Fitting a nanobody to an X8 domain-containing protein

The chemical problem at this site was that small nonpolar patches lay among acids, amides and exposed backbone, so a binder had to cover the former while offering partners to the latter. The target was an X8 domain-containing protein, and the binder a nanobody.

Target sequence: MAKSTSSLVFLFIFPLLLSCNNLGRNVKFAYGLEAQKSWCVAKPSSSDSTLENNIQYACSILGDCKMIQPGGSCFDPNNLLNHASVVMNQYYAFSGGNGWNCYFAGSGLIAVSDPSYDNCKYA

Starting nanobody: QVQLVETGGGLVQPGGSLKLSCAASGSISSINLMGWYRQAPGKQRELVATMWRGGFTDSEDSVKGRFTISRDNAKNTVYLQMNSLKPEDTAVYYCNALNLRGSARDYWGQGTQVTVSS

Backbone model:
């Protein structure tokens, strides 16, 4: 019955290291890692004027925001929070996905779960 | 409530020009985006050109360089200047306005026919 006591210690240590890596979205135990994909979304507390400015800025850099207009895959739900989040993320991905690309005057929120829905694919 | 009135449609020869107007009235202070869609017989309605409140514009690739959207904020009117018209531009052109604040809404005009034929 006492098989693999040494293996259990090794397995417990090994899973803990893996758990730290899995729990370590913001914890870096391995040298030179940042493999987890992230997205930029708008903070729900953002004012309408901030969200409008974010759309204007992101769209002017991207040169194409048809995805958040009628007939676009990200048009629904038709509201500022959704539309701003989609184009802020498009800008974030276009710009290289660095943390400062999601600042948006303090209105950007880094997400580590894919916020895509239905036919709306976040880049 | 927002009302959209389109004018400027008609019959034109290939290579000709038309200017469409869309005047908005009513509760317009929160309109984020205005512009033009078109629907040809047997086709889905498609985006032609739109203008965001901040001045950024989007347009369909097939009309770039030929169609120009502009606005007059004092008249709450957007315009579509259509140059170098082709038979494939024949459609009903609809004005659209988006309100994204609160209970967001989109508004549509009744449409104006544009026919490009010799």

Numbering is sequential along each chain, without an antibody scheme. All structures and outcomes were computed, and none was confirmed by experiment.

One side of the target site was a helix bearing E52, N53, I55 and Q56. Beside it ran a loop carrying K66, I68, Q69 and P70, followed by F75, N78 and L80. The nanobody's CDR2 lay across the helix and loop, its framework leaned on K66 and P70, and CDR3 covered F75 and L80. At each step a script altered the best design so far, here called the working design.

1. F56L and D58S, applied to CDR2, yielded a far looser predicted binder. F56 had rested on target C59, S60 and G63, while D58 hydrogen-bonded to Q69 and the C65 backbone. The variant could not be placed reliably, so the loss could not be assigned to either shortened side chain.

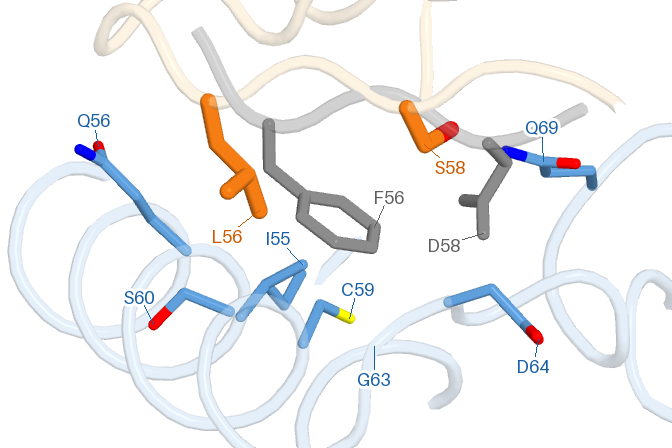
F56L and D58S near target C59, S60, G63 and Q69, with old side chains gray, new ones orange and target residues blue. Here and below, any dashes link polar atoms that lie close in one sampled model; only those that persist from model to model count as bonds in the text.

2. Predicted binding with R53Q in CDR2 improved, and this became the working design. Arginine had formed a salt bridge with target E52, which glutamine only grazed. The contacts did not explain the gain.

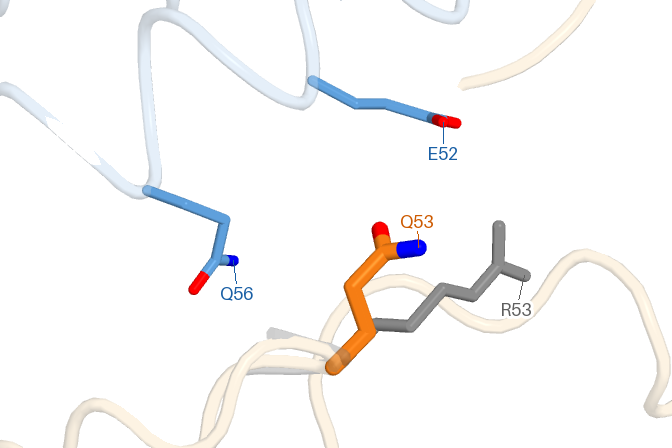
R53Q beside target E52 and Q56.

3. Once N96K and D106Y were made in CDR3, the binder was expected to grip far more loosely. N96 had only brushed target P70, and D106 target F75 and N78. The larger side chains, with their altered charge, may have disturbed CDR3, but no dependable pose emerged to show how.

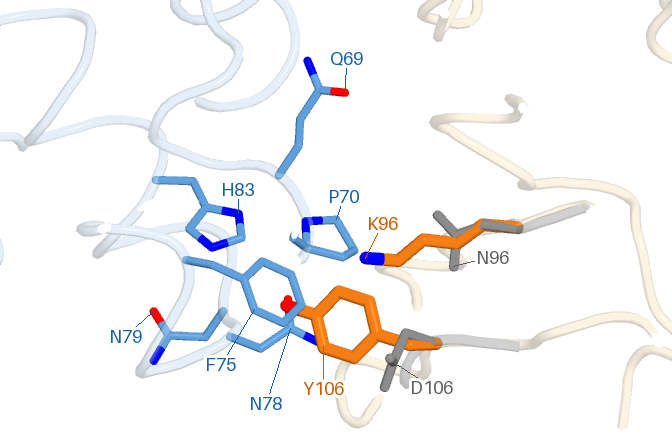
N96K and D106Y laid onto the earlier design's pose, near target P70, F75 and N78.

4. With L98N in CDR3, the binder was predicted to underperform the working design by a wide margin. Leucine had packed against target P70 and F75, whereas asparagine scarcely reached them or N78, and binder R101 left target D48. In this background, nonpolar packing seemed to have been surrendered with nothing in return.

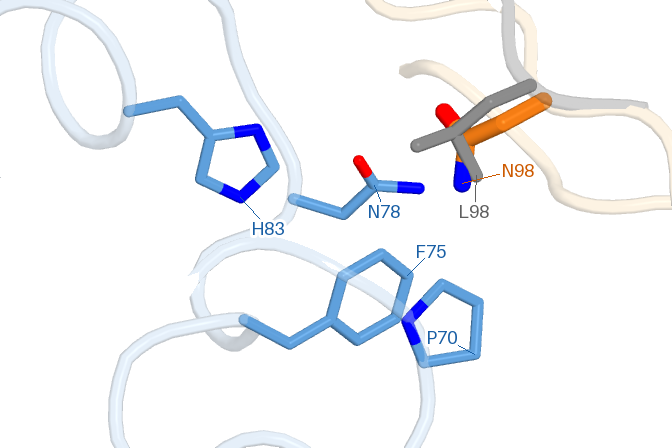
L98N near target P70, F75 and N78.

5. G55A in CDR2 and R101K in CDR3 yielded a much looser binder in the model. Lysine kept the salt bridge to target E52 and packed there instead of on D48, while alanine lost glycine's faint contact with target Q56. Glycine permits backbone angles that strain alanine, a possible cause that this pair did not isolate.

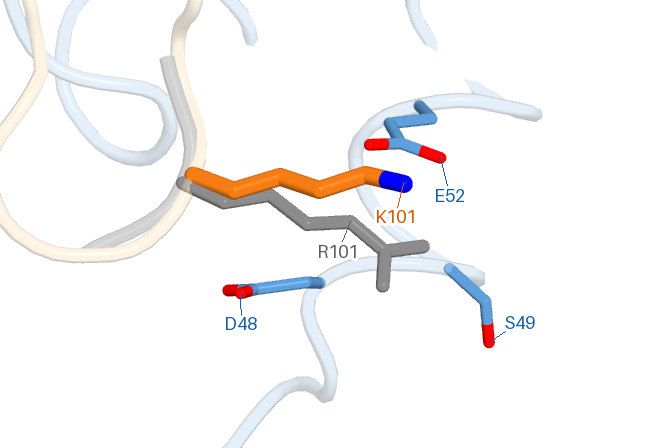
R101K near target D48, S49 and E52.

6. Computed binding with W52F and G54L in CDR2 improved, and both were carried forward. Phenylalanine kept tryptophan's packing on target I55, I68 and Q69 but released Q56. Leucine added packing on target N53 and Q56 while retaining the backbone hydrogen bond to Q56, and the backbones of binder G55 and F56 now bonded to that residue too. The pair appeared to seat CDR2 better on the helix, though neither could take the credit alone.

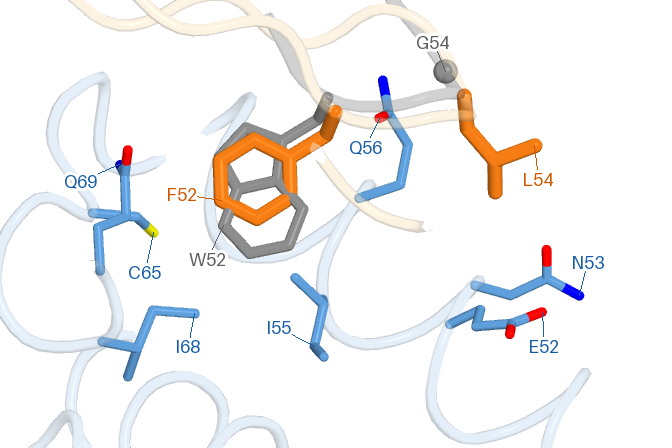
W52F and G54L among target N53, I55, Q56, I68 and Q69.

7. Once L98D was made, the predicted grip was far looser than the working design's. Aspartate still packed on target F75 and hydrogen-bonded to N78, but gave up P70, and binder L54 lost its backbone bond to target Q56. The new bond probably could not repay the cost of placing a charge against a nonpolar patch.

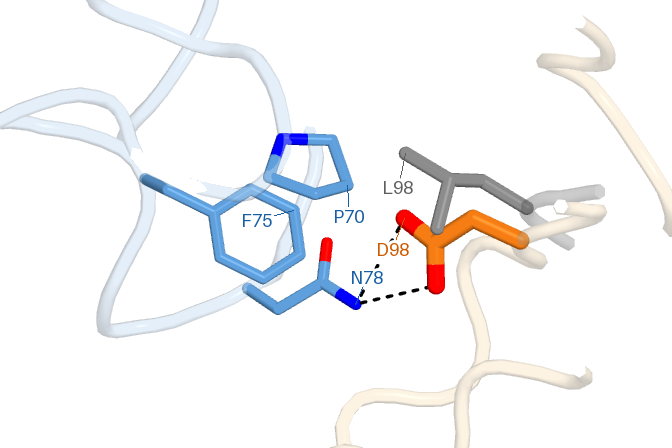
L98D near target P70, F75 and N78.

8. With L100Y and R101K in CDR3, the modelled binder matched the working design, which was kept. Tyrosine stayed on target L80 and H83, exchanged N78 for N79 and hydrogen-bonded to H83. Lysine held neither of arginine's partners, target D48 and E52, and binder F52 slipped off target I68 and Q69. Gains and losses may have cancelled.

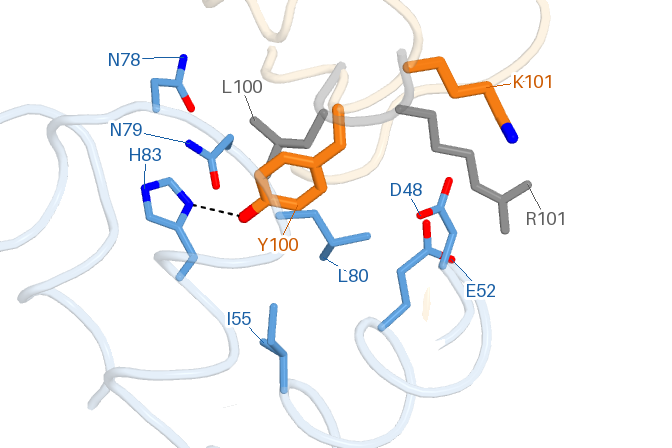
L100Y and R101K with target D48, E52, N79, L80 and H83.

9. L98Y and L100N, applied together, yielded a looser predicted binder. Tyrosine preserved the packing on target P70 and F75. Asparagine kept leucine's neighbours and added N79, with hydrogen bonds to target H83 and the L80 backbone. In CDR2, however, Q53 came off target E52 and G55 lost its bond to target Q56, which may have outweighed the additions.

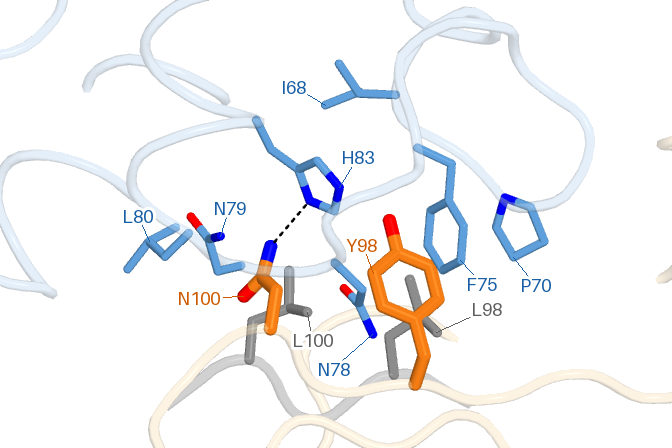
L98Y and L100N near target P70, F75, L80 and H83.

10. Expected binding with N32I in CDR1 and D106L in CDR3 worsened sharply. Isoleucine replaced a hydrogen bond to target E52 with simple packing, a poor match for a carboxylate. Leucine settled on target P70 and F75, which aspartate had only skimmed, but binder L98 lost P70, perhaps through competition for the same patch.

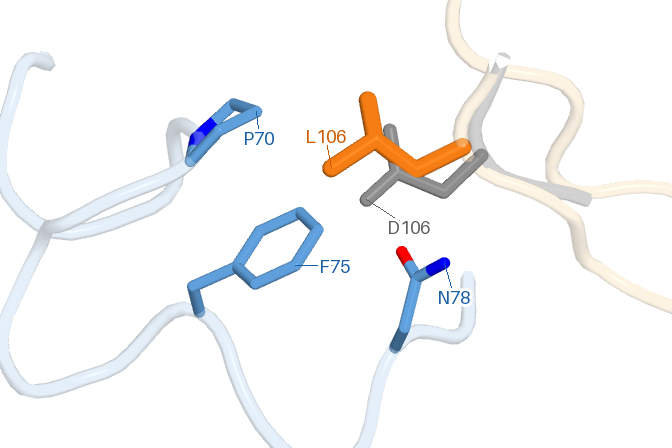
D106L near target P70, F75 and N78.

11. Once L33Y in CDR1 and T50G in CDR2 were made, the binder was predicted to grip about as tightly as the working design, and neither was adopted. Glycine lost threonine's hydrogen bond to target Q69. Tyrosine supplied one, kept leucine's packing on Q69 and extended to P70, so one position plausibly compensated for the other.

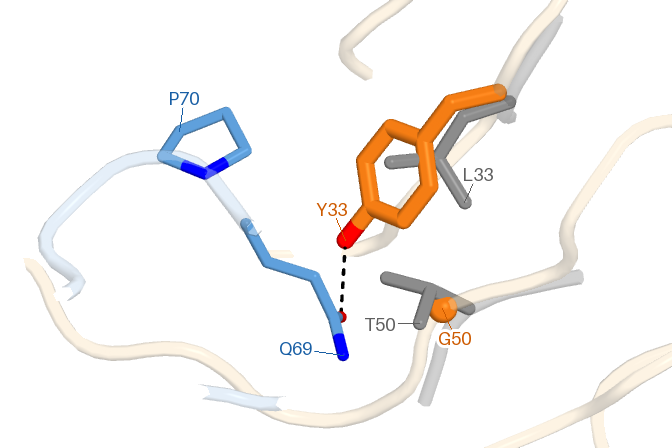
L33Y and T50G beside target Q69 and P70.

12. With L33R in place, computed binding matched the working design, which again stayed. Where leucine had packed on target Q69, arginine lay on I68 and hydrogen-bonded to its backbone, Q69 and H83. Meanwhile binder D58 lost its bonds to target Q69 and the K66 backbone, and R101 moved its salt bridge from target E52 to D48. The polar network was rearranged without evident benefit.

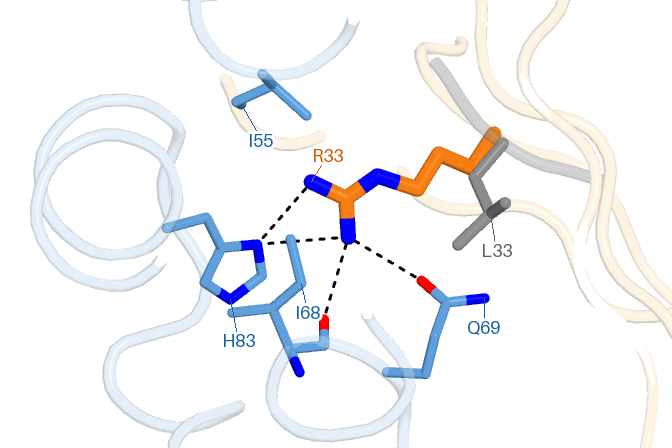
L33R near target I68, Q69 and H83.

13. L54D yielded a far looser predicted binder, with no trustworthy pose. Leucine had covered target N53 and Q56. Aspartate offered less nonpolar surface and would have brought a negative charge near target E52, so repulsion was a reasonable suspect.

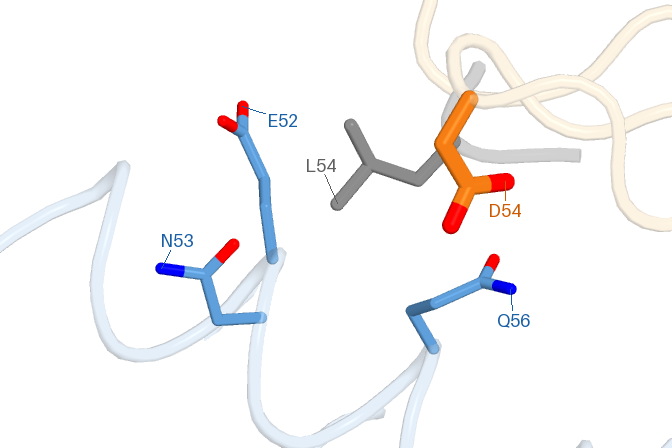
L54D laid onto the earlier design's pose, near target E52, N53 and Q56.

14. Modelled binding with L33F and G55D worsened greatly. Phenylalanine added target P70 to leucine's contact with Q69, and aspartate hydrogen-bonded to target Q56 in place of glycine's backbone bond. In the framework, however, Y37 lost both its packing and its hydrogen bond at target P70, and L47 left target K66. Those losses may have mattered most, though either replacement could have caused them.

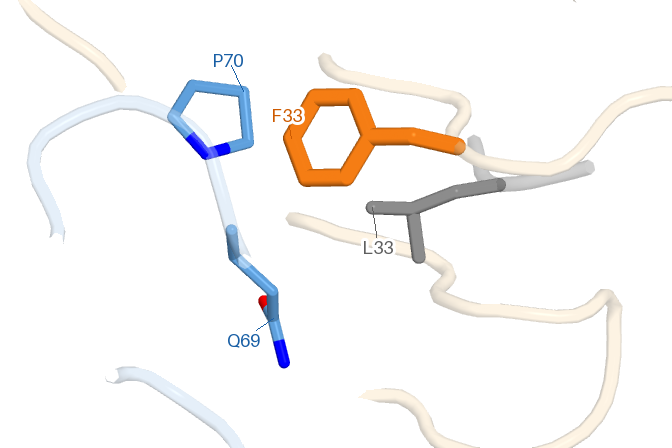
L33F beside target Q69 and P70.

15. Once Q53R and L98N were made, the binder was expected to grip more tightly, and both were kept. Arginine restored the salt bridge to target E52, where glutamine had by now been packing and hydrogen-bonding. Asparagine gave up target P70 but packed on F75 and hydrogen-bonded to N78, while binder D106 also settled on F75. L98N had fared badly in step 4, and here it reversed step 2's choice at position 53 in the same move, so the value of both positions seemed to depend on their surroundings.

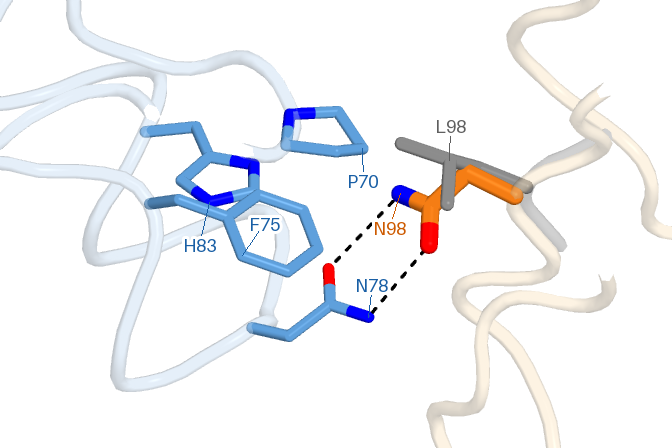
L98N with target P70, F75 and N78.

That last variant was the best overall. It differed from the start by W52F, G54L and L98N, and was predicted to bind far better, with a confidently modelled interface.

Final nanobody: QVQLVETGGGLVQPGGSLKLSCAASGSISSINLMGWYRQAPGKQRELVATMFRLGFTDSEDSVKGRFTISRDNAKNTVYLQMNSLKPEDTAVYYCNANNLRGSARDYWGQGTQVTVSS

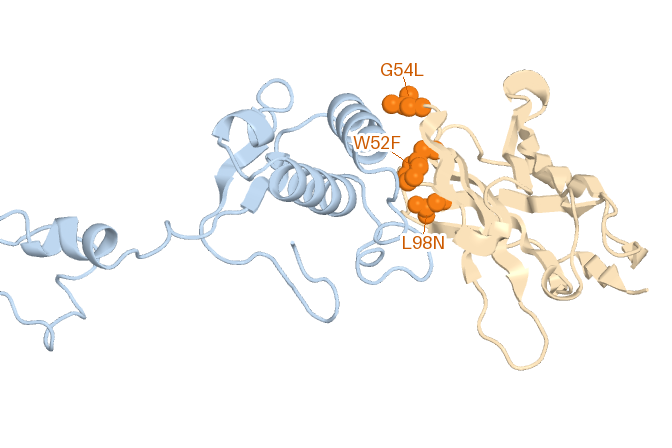
The final complex, with the target pale blue, the binder pale orange and side chains that differ from the start as orange spheres.

The predictions favored a binder anchored by CDR2: an aromatic at 52 over target I55, I68 and Q69, leucine at 54 against target N53 and Q56, and backbone bonds from G55 and F56 to Q56. F56 covered target C59 through G63, and D58 engaged target K66 and Q69. Position 53 suited arginine or glutamine facing target E52, depending on context. Framework Y37, L47 and W108 held the target's K66 to P70 loop, and target Q69 had a hydrogen-bond partner in T50, a role that tyrosine at 33 could apparently take over. In CDR3, L100 covered target L80, while 98 favored leucine or, in the final setting, asparagine spanning target F75 and N78.

The predictions argued against aspartate at 54 or 98. They also counselled caution over replacing G55 or D106, or shortening F56 and D58, although those changes were tried only in pairs. Extra hydrogen bonds brought no predicted gain when established CDR2 or framework contacts were lost along the way.